# Mutating a nanobody against a HigA2-like protein

The target is a HigA2-like protein from Pseudomonadota that contains a helix-turn-helix domain, and the sequence here may cover just one domain. The binding site combined helical surfaces with a loop toward the C-terminus. All structures and effects on binding below were computed, with none measured in an experiment.

Target: MKLRSEIMLALKDYIHRVHLSQSQAAKAFGVTQPRISDFTSGKVDEFGLDALVNMAGKAGLRVELHILEVAR

Starting nanobody: QVQLQESGGGLVQAGGSLRLSCAASRSIDNINILNWYRQPPGMQRELVATININGLIIYADSVKGRFTISRDRARNTVYLQMNSLKPEDTGVYYCNAYNGWVGTGRVDDYWGQGTQVTVSS

Numbering is sequential along each chain, without an antibody scheme. The nanobody began with CDR1 near the target's Y14 and G60–R62, CDR2 along Q24–A28 and G57–G60, and CDR3 spanning the first helix and R62–H66. Every mutation was in the binder, and each round was built on and compared with the best design so far.

## Round 1

I53M + I58T + G103R was predicted to bind more weakly. In CDR2, I53 had rested on the target's G60, and I58 on Q24, K27 and A28; G103 in CDR3 had only grazed E6 and E64. The variant had no reliable pose, leaving the cause open.

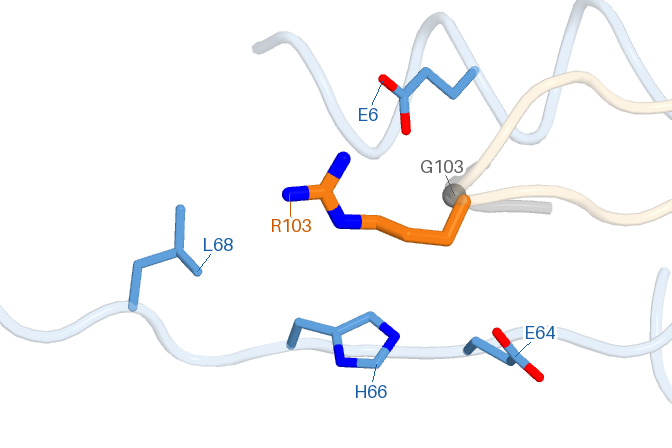
G103R near the target's E6, E64 and H66, with the old side chain gray, the new one orange and target residues blue. These views use one predicted model apiece and draw its polar contacts as dashes; the text follows the consensus of the predictions, so the two can differ.

## Round 2

With I53W + Y98L + D109N, predicted binding was far weaker. In CDR3, Y98 had hydrogen-bonded to the target's D13 and leaned on R17, while D109 had formed a salt bridge with R17. Removing the hydroxyl and the charge may have hurt, as might tryptophan's bulk beside G60, but no dependable pose emerged.

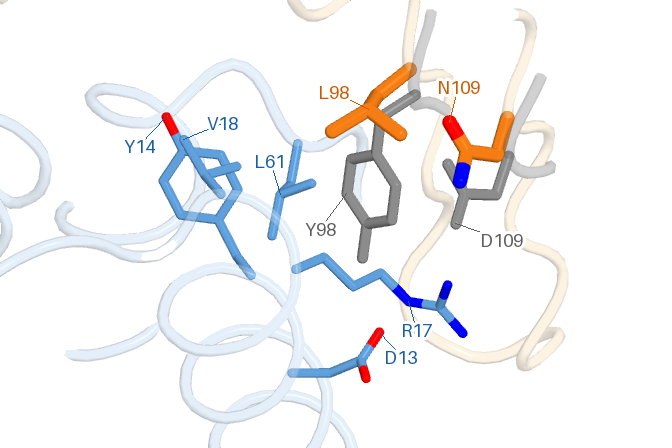
Y98L and D109N with the target's D13, Y14 and R17.

## Round 3

T104S left predicted binding about the same. This CDR3 threonine had packed against the target's H66, which serine, a methyl group smaller, hardly reached. That contact apparently contributed little.

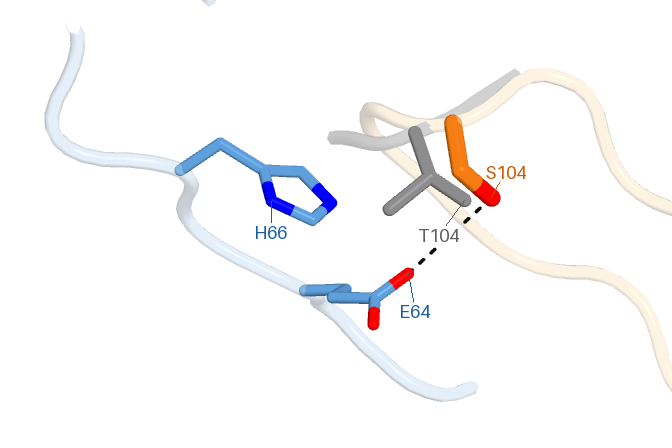
T104S beside the target's E64 and H66.

## Round 4

The I53L + I58V + V102G variant was predicted to bind more weakly. V102 in CDR3 had nestled against the target's E6, I7 and V63, with backbone hydrogen bonds to R62 and E64. Glycine offers no side chain and adds flexibility, but with no trustworthy pose and CDR2 also altered, the loss could not be assigned.

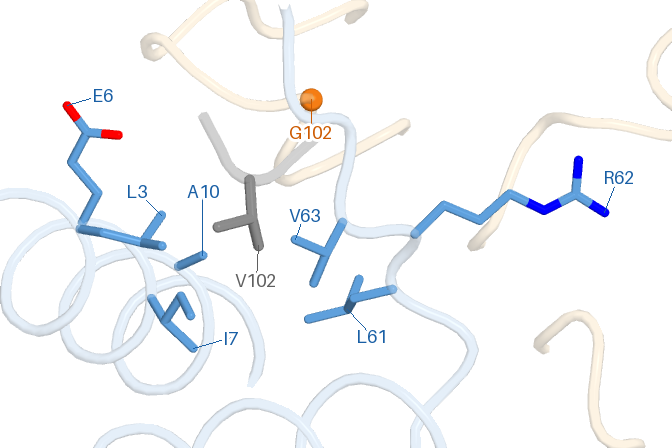
V102G among the target's I7, A10, R62 and V63.

## Round 5

T104D made no real difference to predicted binding. Like serine, aspartate gave up most of the contact with the target's H66, suggesting that this position tolerated small polar residues, even acidic ones.

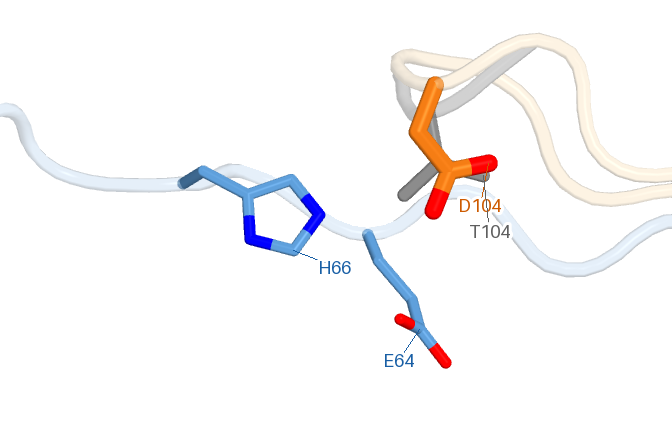
T104D next to the target's E64 and H66.

## Round 6

Y59T was predicted to bind about as tightly. Both tyrosine and threonine at this CDR2 position merely brushed the target's Q24. The binder's N52 lost its hydrogen bond to the backbone of A59, at no evident cost. The starting nanobody remained the best design so far.

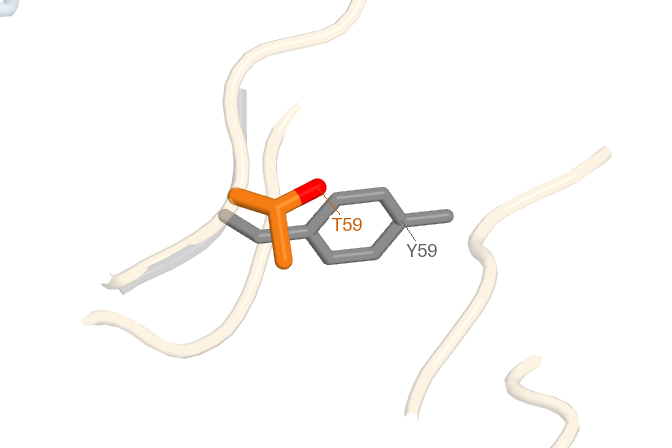
Y59T, with no target residue near enough to draw.

## Round 7

G103F was predicted to bind far more tightly. Where glycine had scarcely met the target, phenylalanine packed against L3, E6, I7, V63, E64 and L65. The ring probably buried a largely hydrophobic patch between the first helix and the C-terminal stretch. The binder's V102 traded E6 for A10 and lost its backbone bond to E64, while N30 gained a backbone bond to R62. This became the best design so far.

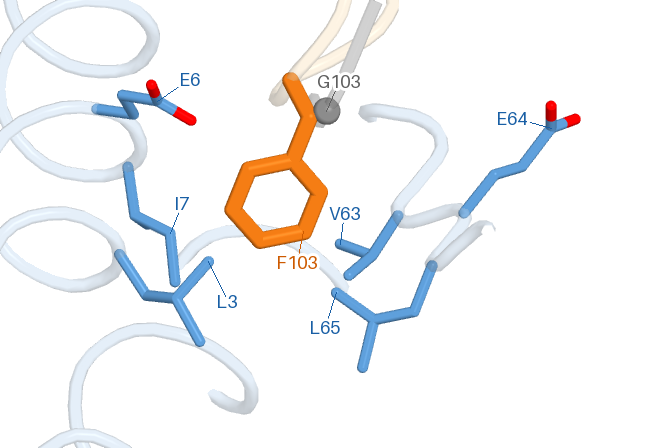
G103F amid the target's L3, I7, V63 and L65.

## Round 8

N35Y, in CDR1, was predicted to bind far more weakly. Asparagine had sat at the edge of the target's V18, which the framework residues Y37 and L47 already packed against. Tyrosine may have been too large for the space, though the pose was too uncertain to confirm this.

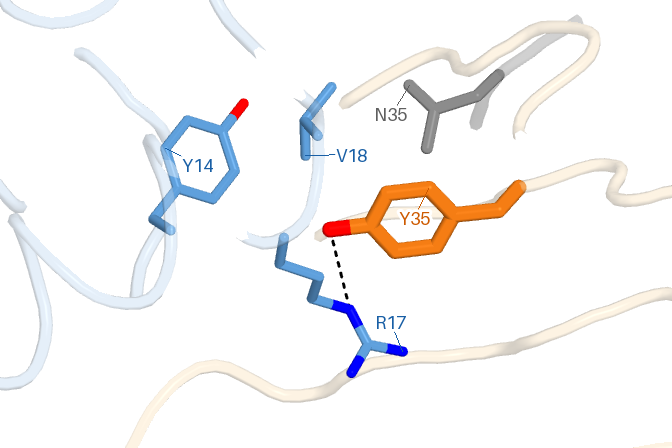
N35Y near the target's Y14, R17 and V18.

## Round 9

For L56F + V102T + D109E, the prediction was much weaker binding. In CDR2, F56 covered the target's K27 and A28 as leucine had, and E109 restored a salt bridge with R17 that D109 no longer made. However, T102 lost valine's packing on I7, A10, L61 and V63, and the binder's N30, G100 and position 102 lost their backbone bonds to R62. These losses may have outweighed the salt bridge, but no mutation could be singled out.

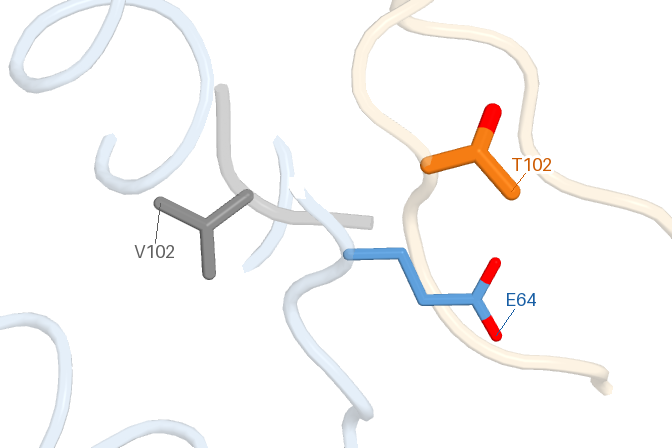
V102T by the target's E64, with the old binder laid onto the new pose.

## Round 10

N30D + N32R + I57K was predicted to bind more tightly and was carried forward. In CDR1, R32 kept asparagine's hydrogen bond to the target's G60 backbone and extended its packing to L61. It lay close to the similarly charged R62, a repulsion that D30 may have softened. D30 and CDR2's K57 retained backbone bonds to R62 and K27 respectively, while the binder's N52 and N54 added contacts with A59 and K58. The credit belonged to the set.

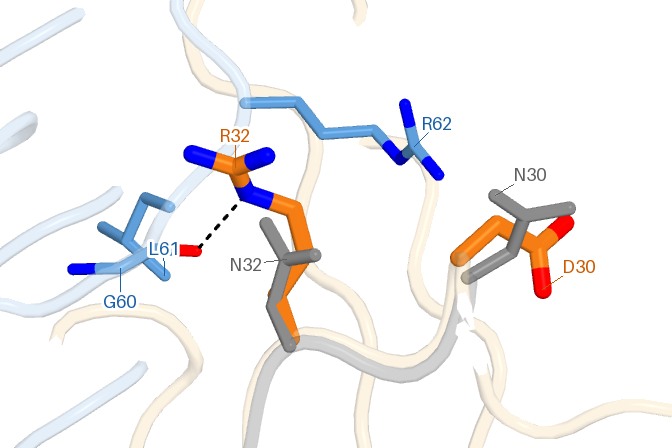
N32R and N30D alongside the target's G60, L61 and R62.

## Round 11

Predicted binding became far weaker with N52H + Y59G + F103L. N52 had hydrogen-bonded to the target's backbone at K58 and A59, Y59 had made a backbone bond to Q24, and F103 had covered the hydrophobic patch. Histidine might have fitted poorly and leucine covered less, but the model settled on no convincing pose.

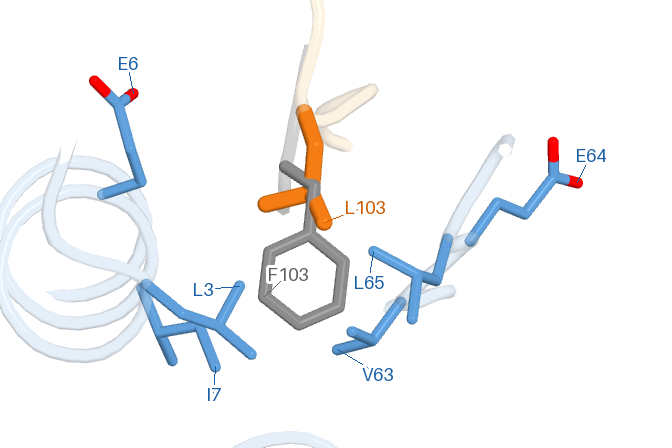
F103L with the target's L3, I7 and V63.

## Round 12

I58S was predicted to bind more weakly. Isoleucine had packed on the target's Q24, K27 and A28, whereas serine only skimmed the first two. The binder's R32 also slipped off L61, though Y98 gained V18. Glutamine and lysine have nonpolar stems, so this polar-looking surface probably benefited from a hydrophobic partner.

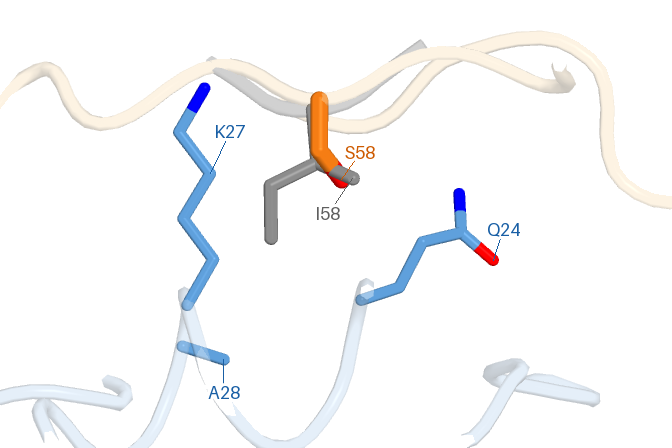
I58S opposite the target's Q24, K27 and A28.

## Round 13

Y98K + V102N + F103T left predicted binding essentially unchanged. K98 packed on the target's R17 and V18 despite sharing R17's charge, N102 made no lasting contact, and T103 exchanged the hydrophobic patch for E6. The binder's N52 and I53 gained packing on G60, and W101 on D13, but the contacts did not explain why so much loss was tolerated. The variant was not kept.

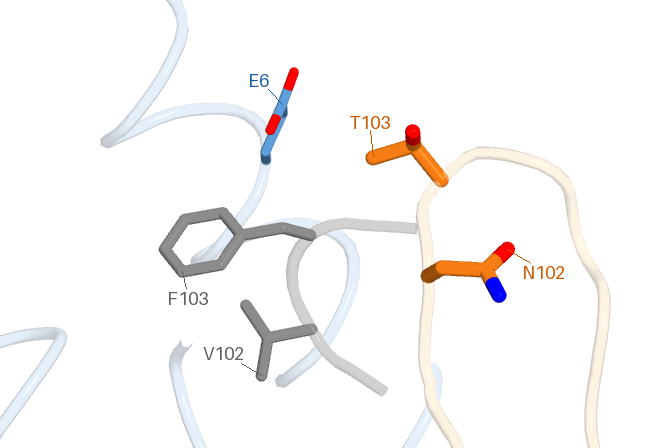
F103T and V102N near the target's E6, with the old binder laid onto the new pose.

## Round 14

N52Q + L56W + I58Y was predicted to bind much more weakly. All three mutations enlarged CDR2 residues that had fitted against the target, N52 at K58 and A59, and the others around K27 and A28. Crowding was a plausible cause, although no credible pose was available to check.

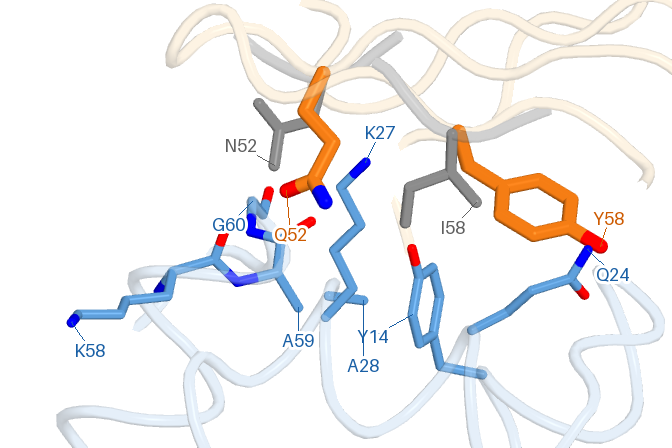
I58Y and N52Q near the target's Q24, K27, K58 and A59, with the variant laid onto the earlier pose.

## Round 15

With D30S, predicted binding held steady. Serine kept the backbone bond to the target's R62, though the binder's R32 lost its packing on L61. The negative charge therefore seemed dispensable in this design, arguing against it as the source of round 10's gain.

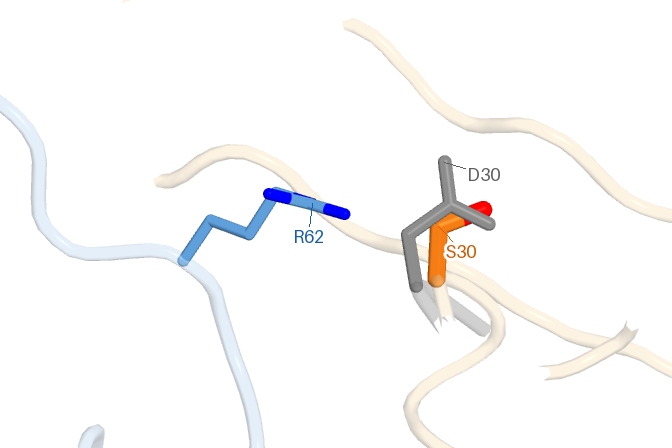
D30S beside the target's R62.

## Round 16

N99S + V102T + D109E was predicted to bind more tightly and became the best design so far. N99 had grazed the target's R62, and serine made no persistent contact. T102 left the hydrophobic patch for E64, and the longer E109 formed a salt bridge with R17. Elsewhere in the binder, D30 paired with R62, W101 packed on Y14, and F103 now made a backbone bond to R62.

V102T and D109E had also appeared in round 9. Their effect may have depended on whether L56F or N99S accompanied them, or on the mutations adopted in between.

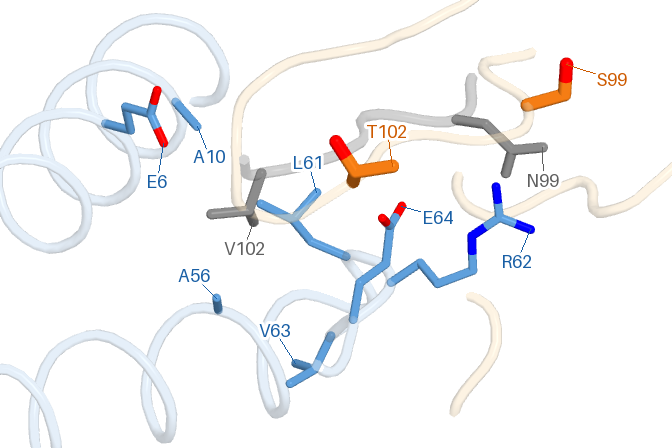
V102T and N99S with the target's L61, R62, V63 and E64.

## Round 17

The D30R + N54Y + T104Y variant was predicted to bind far more weakly. R30 replaced a salt bridge to the target's R62 with like charges side by side. Y54 packed on G60 but lost asparagine's hydrogen bond to the G57 backbone, and position 104 shifted from E6 to H66. Repulsion and the missing bond were both plausible contributors.

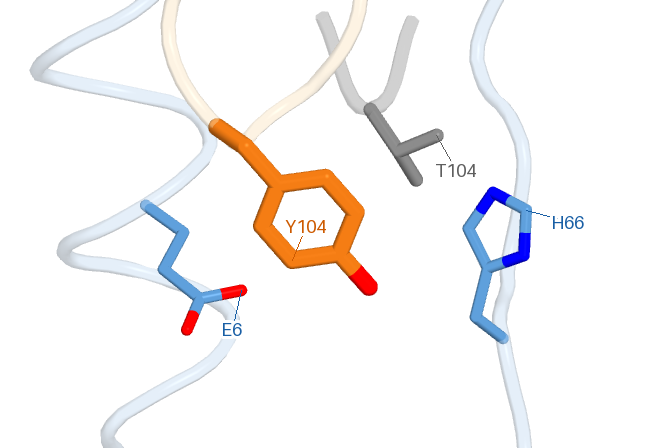
T104Y with the target's E6 and H66, the old binder laid onto the new pose.

## Round 18

R32I + N35L + F103L gave far weaker predicted binding. I32 stayed on the target's L61 but lost the hydrogen bond to G60, and L103 retained only I7 of phenylalanine's partners. L35 reached V18 while the framework's Y37 and L47 lost their packing there, perhaps displaced by it. The salt bridge from the binder's D30 to R62 also disappeared.

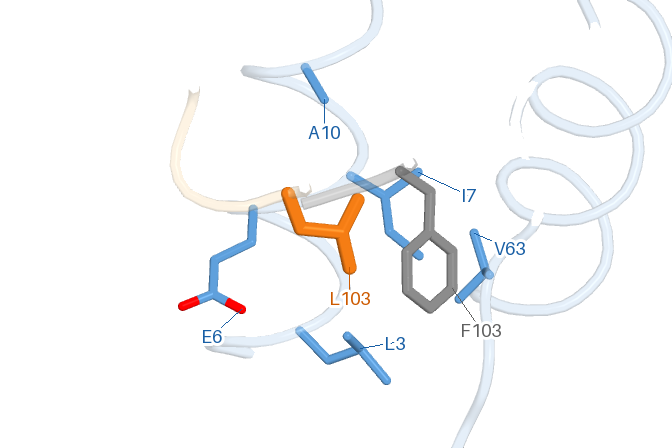
F103L near the target's L3, I7 and V63, with the old binder laid onto the new pose.

## Round 19

R32N + Y98F + F103T was predicted to bind more weakly. N32 still hydrogen-bonded to the target's G60 but no longer packed on L61 or R62, while F98 kept R17 and added V18. T103 held I7, V63 and the R62 backbone bond, and gained a bond to E64's backbone, but lost L3, V53 and H66. Reduced packing and the loss of the binder's D30 salt bridge may have contributed, though F103T had been tolerated in round 13's combination.

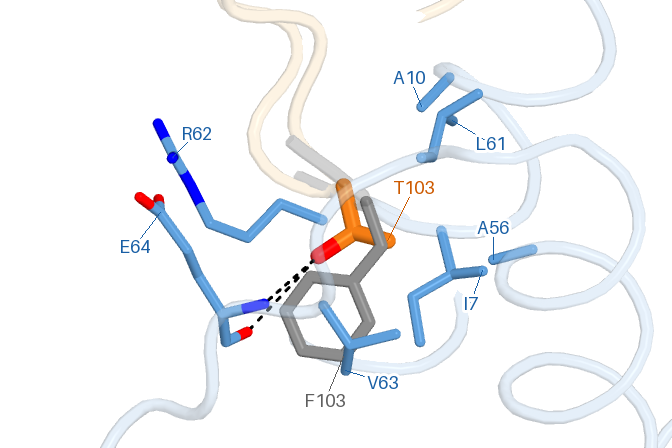
F103T with the target's I7, R62, V63 and E64.

## What this target wants from a binder

The best design overall came from round 16 and carried N30D + N32R + I57K + N99S + V102T + G103F + D109E. It was predicted to bind far more tightly than the starting nanobody, with a confidently modelled interface.

Final nanobody: QVQLQESGGGLVQAGGSLRLSCAASRSIDDIRILNWYRQPPGMQRELVATININGLKIYADSVKGRFTISRDRARNTVYLQMNSLKPEDTGVYYCNAYSGWTFTGRVDEYWGQGTQVTVSS

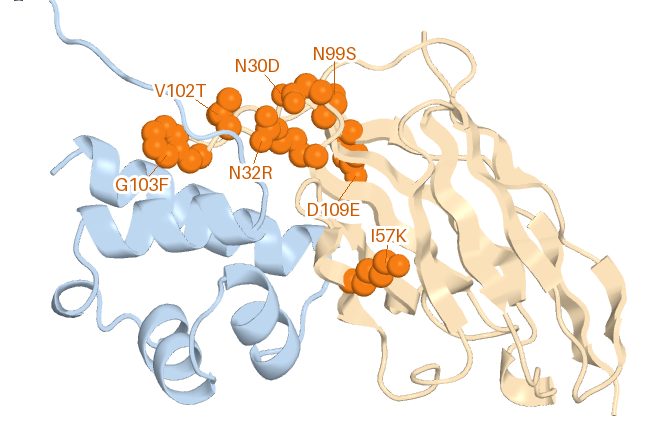
The final complex, with the target pale blue, the binder pale orange and side chains that differ from the start as orange spheres.

The predictions most clearly favored phenylalanine at binder position 103, against the target's L3, I7 and V63, and a hydrophobic residue such as isoleucine at 58, against Q24, K27 and A28. Single mutations supported both, although one combination did as well without the phenylalanine.

Evidence elsewhere was less direct. The favored design placed acidic D30 and E109 opposite the target's R62 and R17, and used R32, N52 and N54 to hydrogen-bond to the backbone from G57 to G60. W101 covered Y14, R17, V18 and L61 and, like F103, bonded to R62's backbone. Threonine was tolerated at binder positions 59 and, depending on context, 102, as were small polar residues at 104.

The predictions disfavored tyrosine at binder position 35 and serine at 58. Bulkier CDR2 residues, arginine at 30 and leucine at 103 also merit caution, although each was tested only alongside other mutations.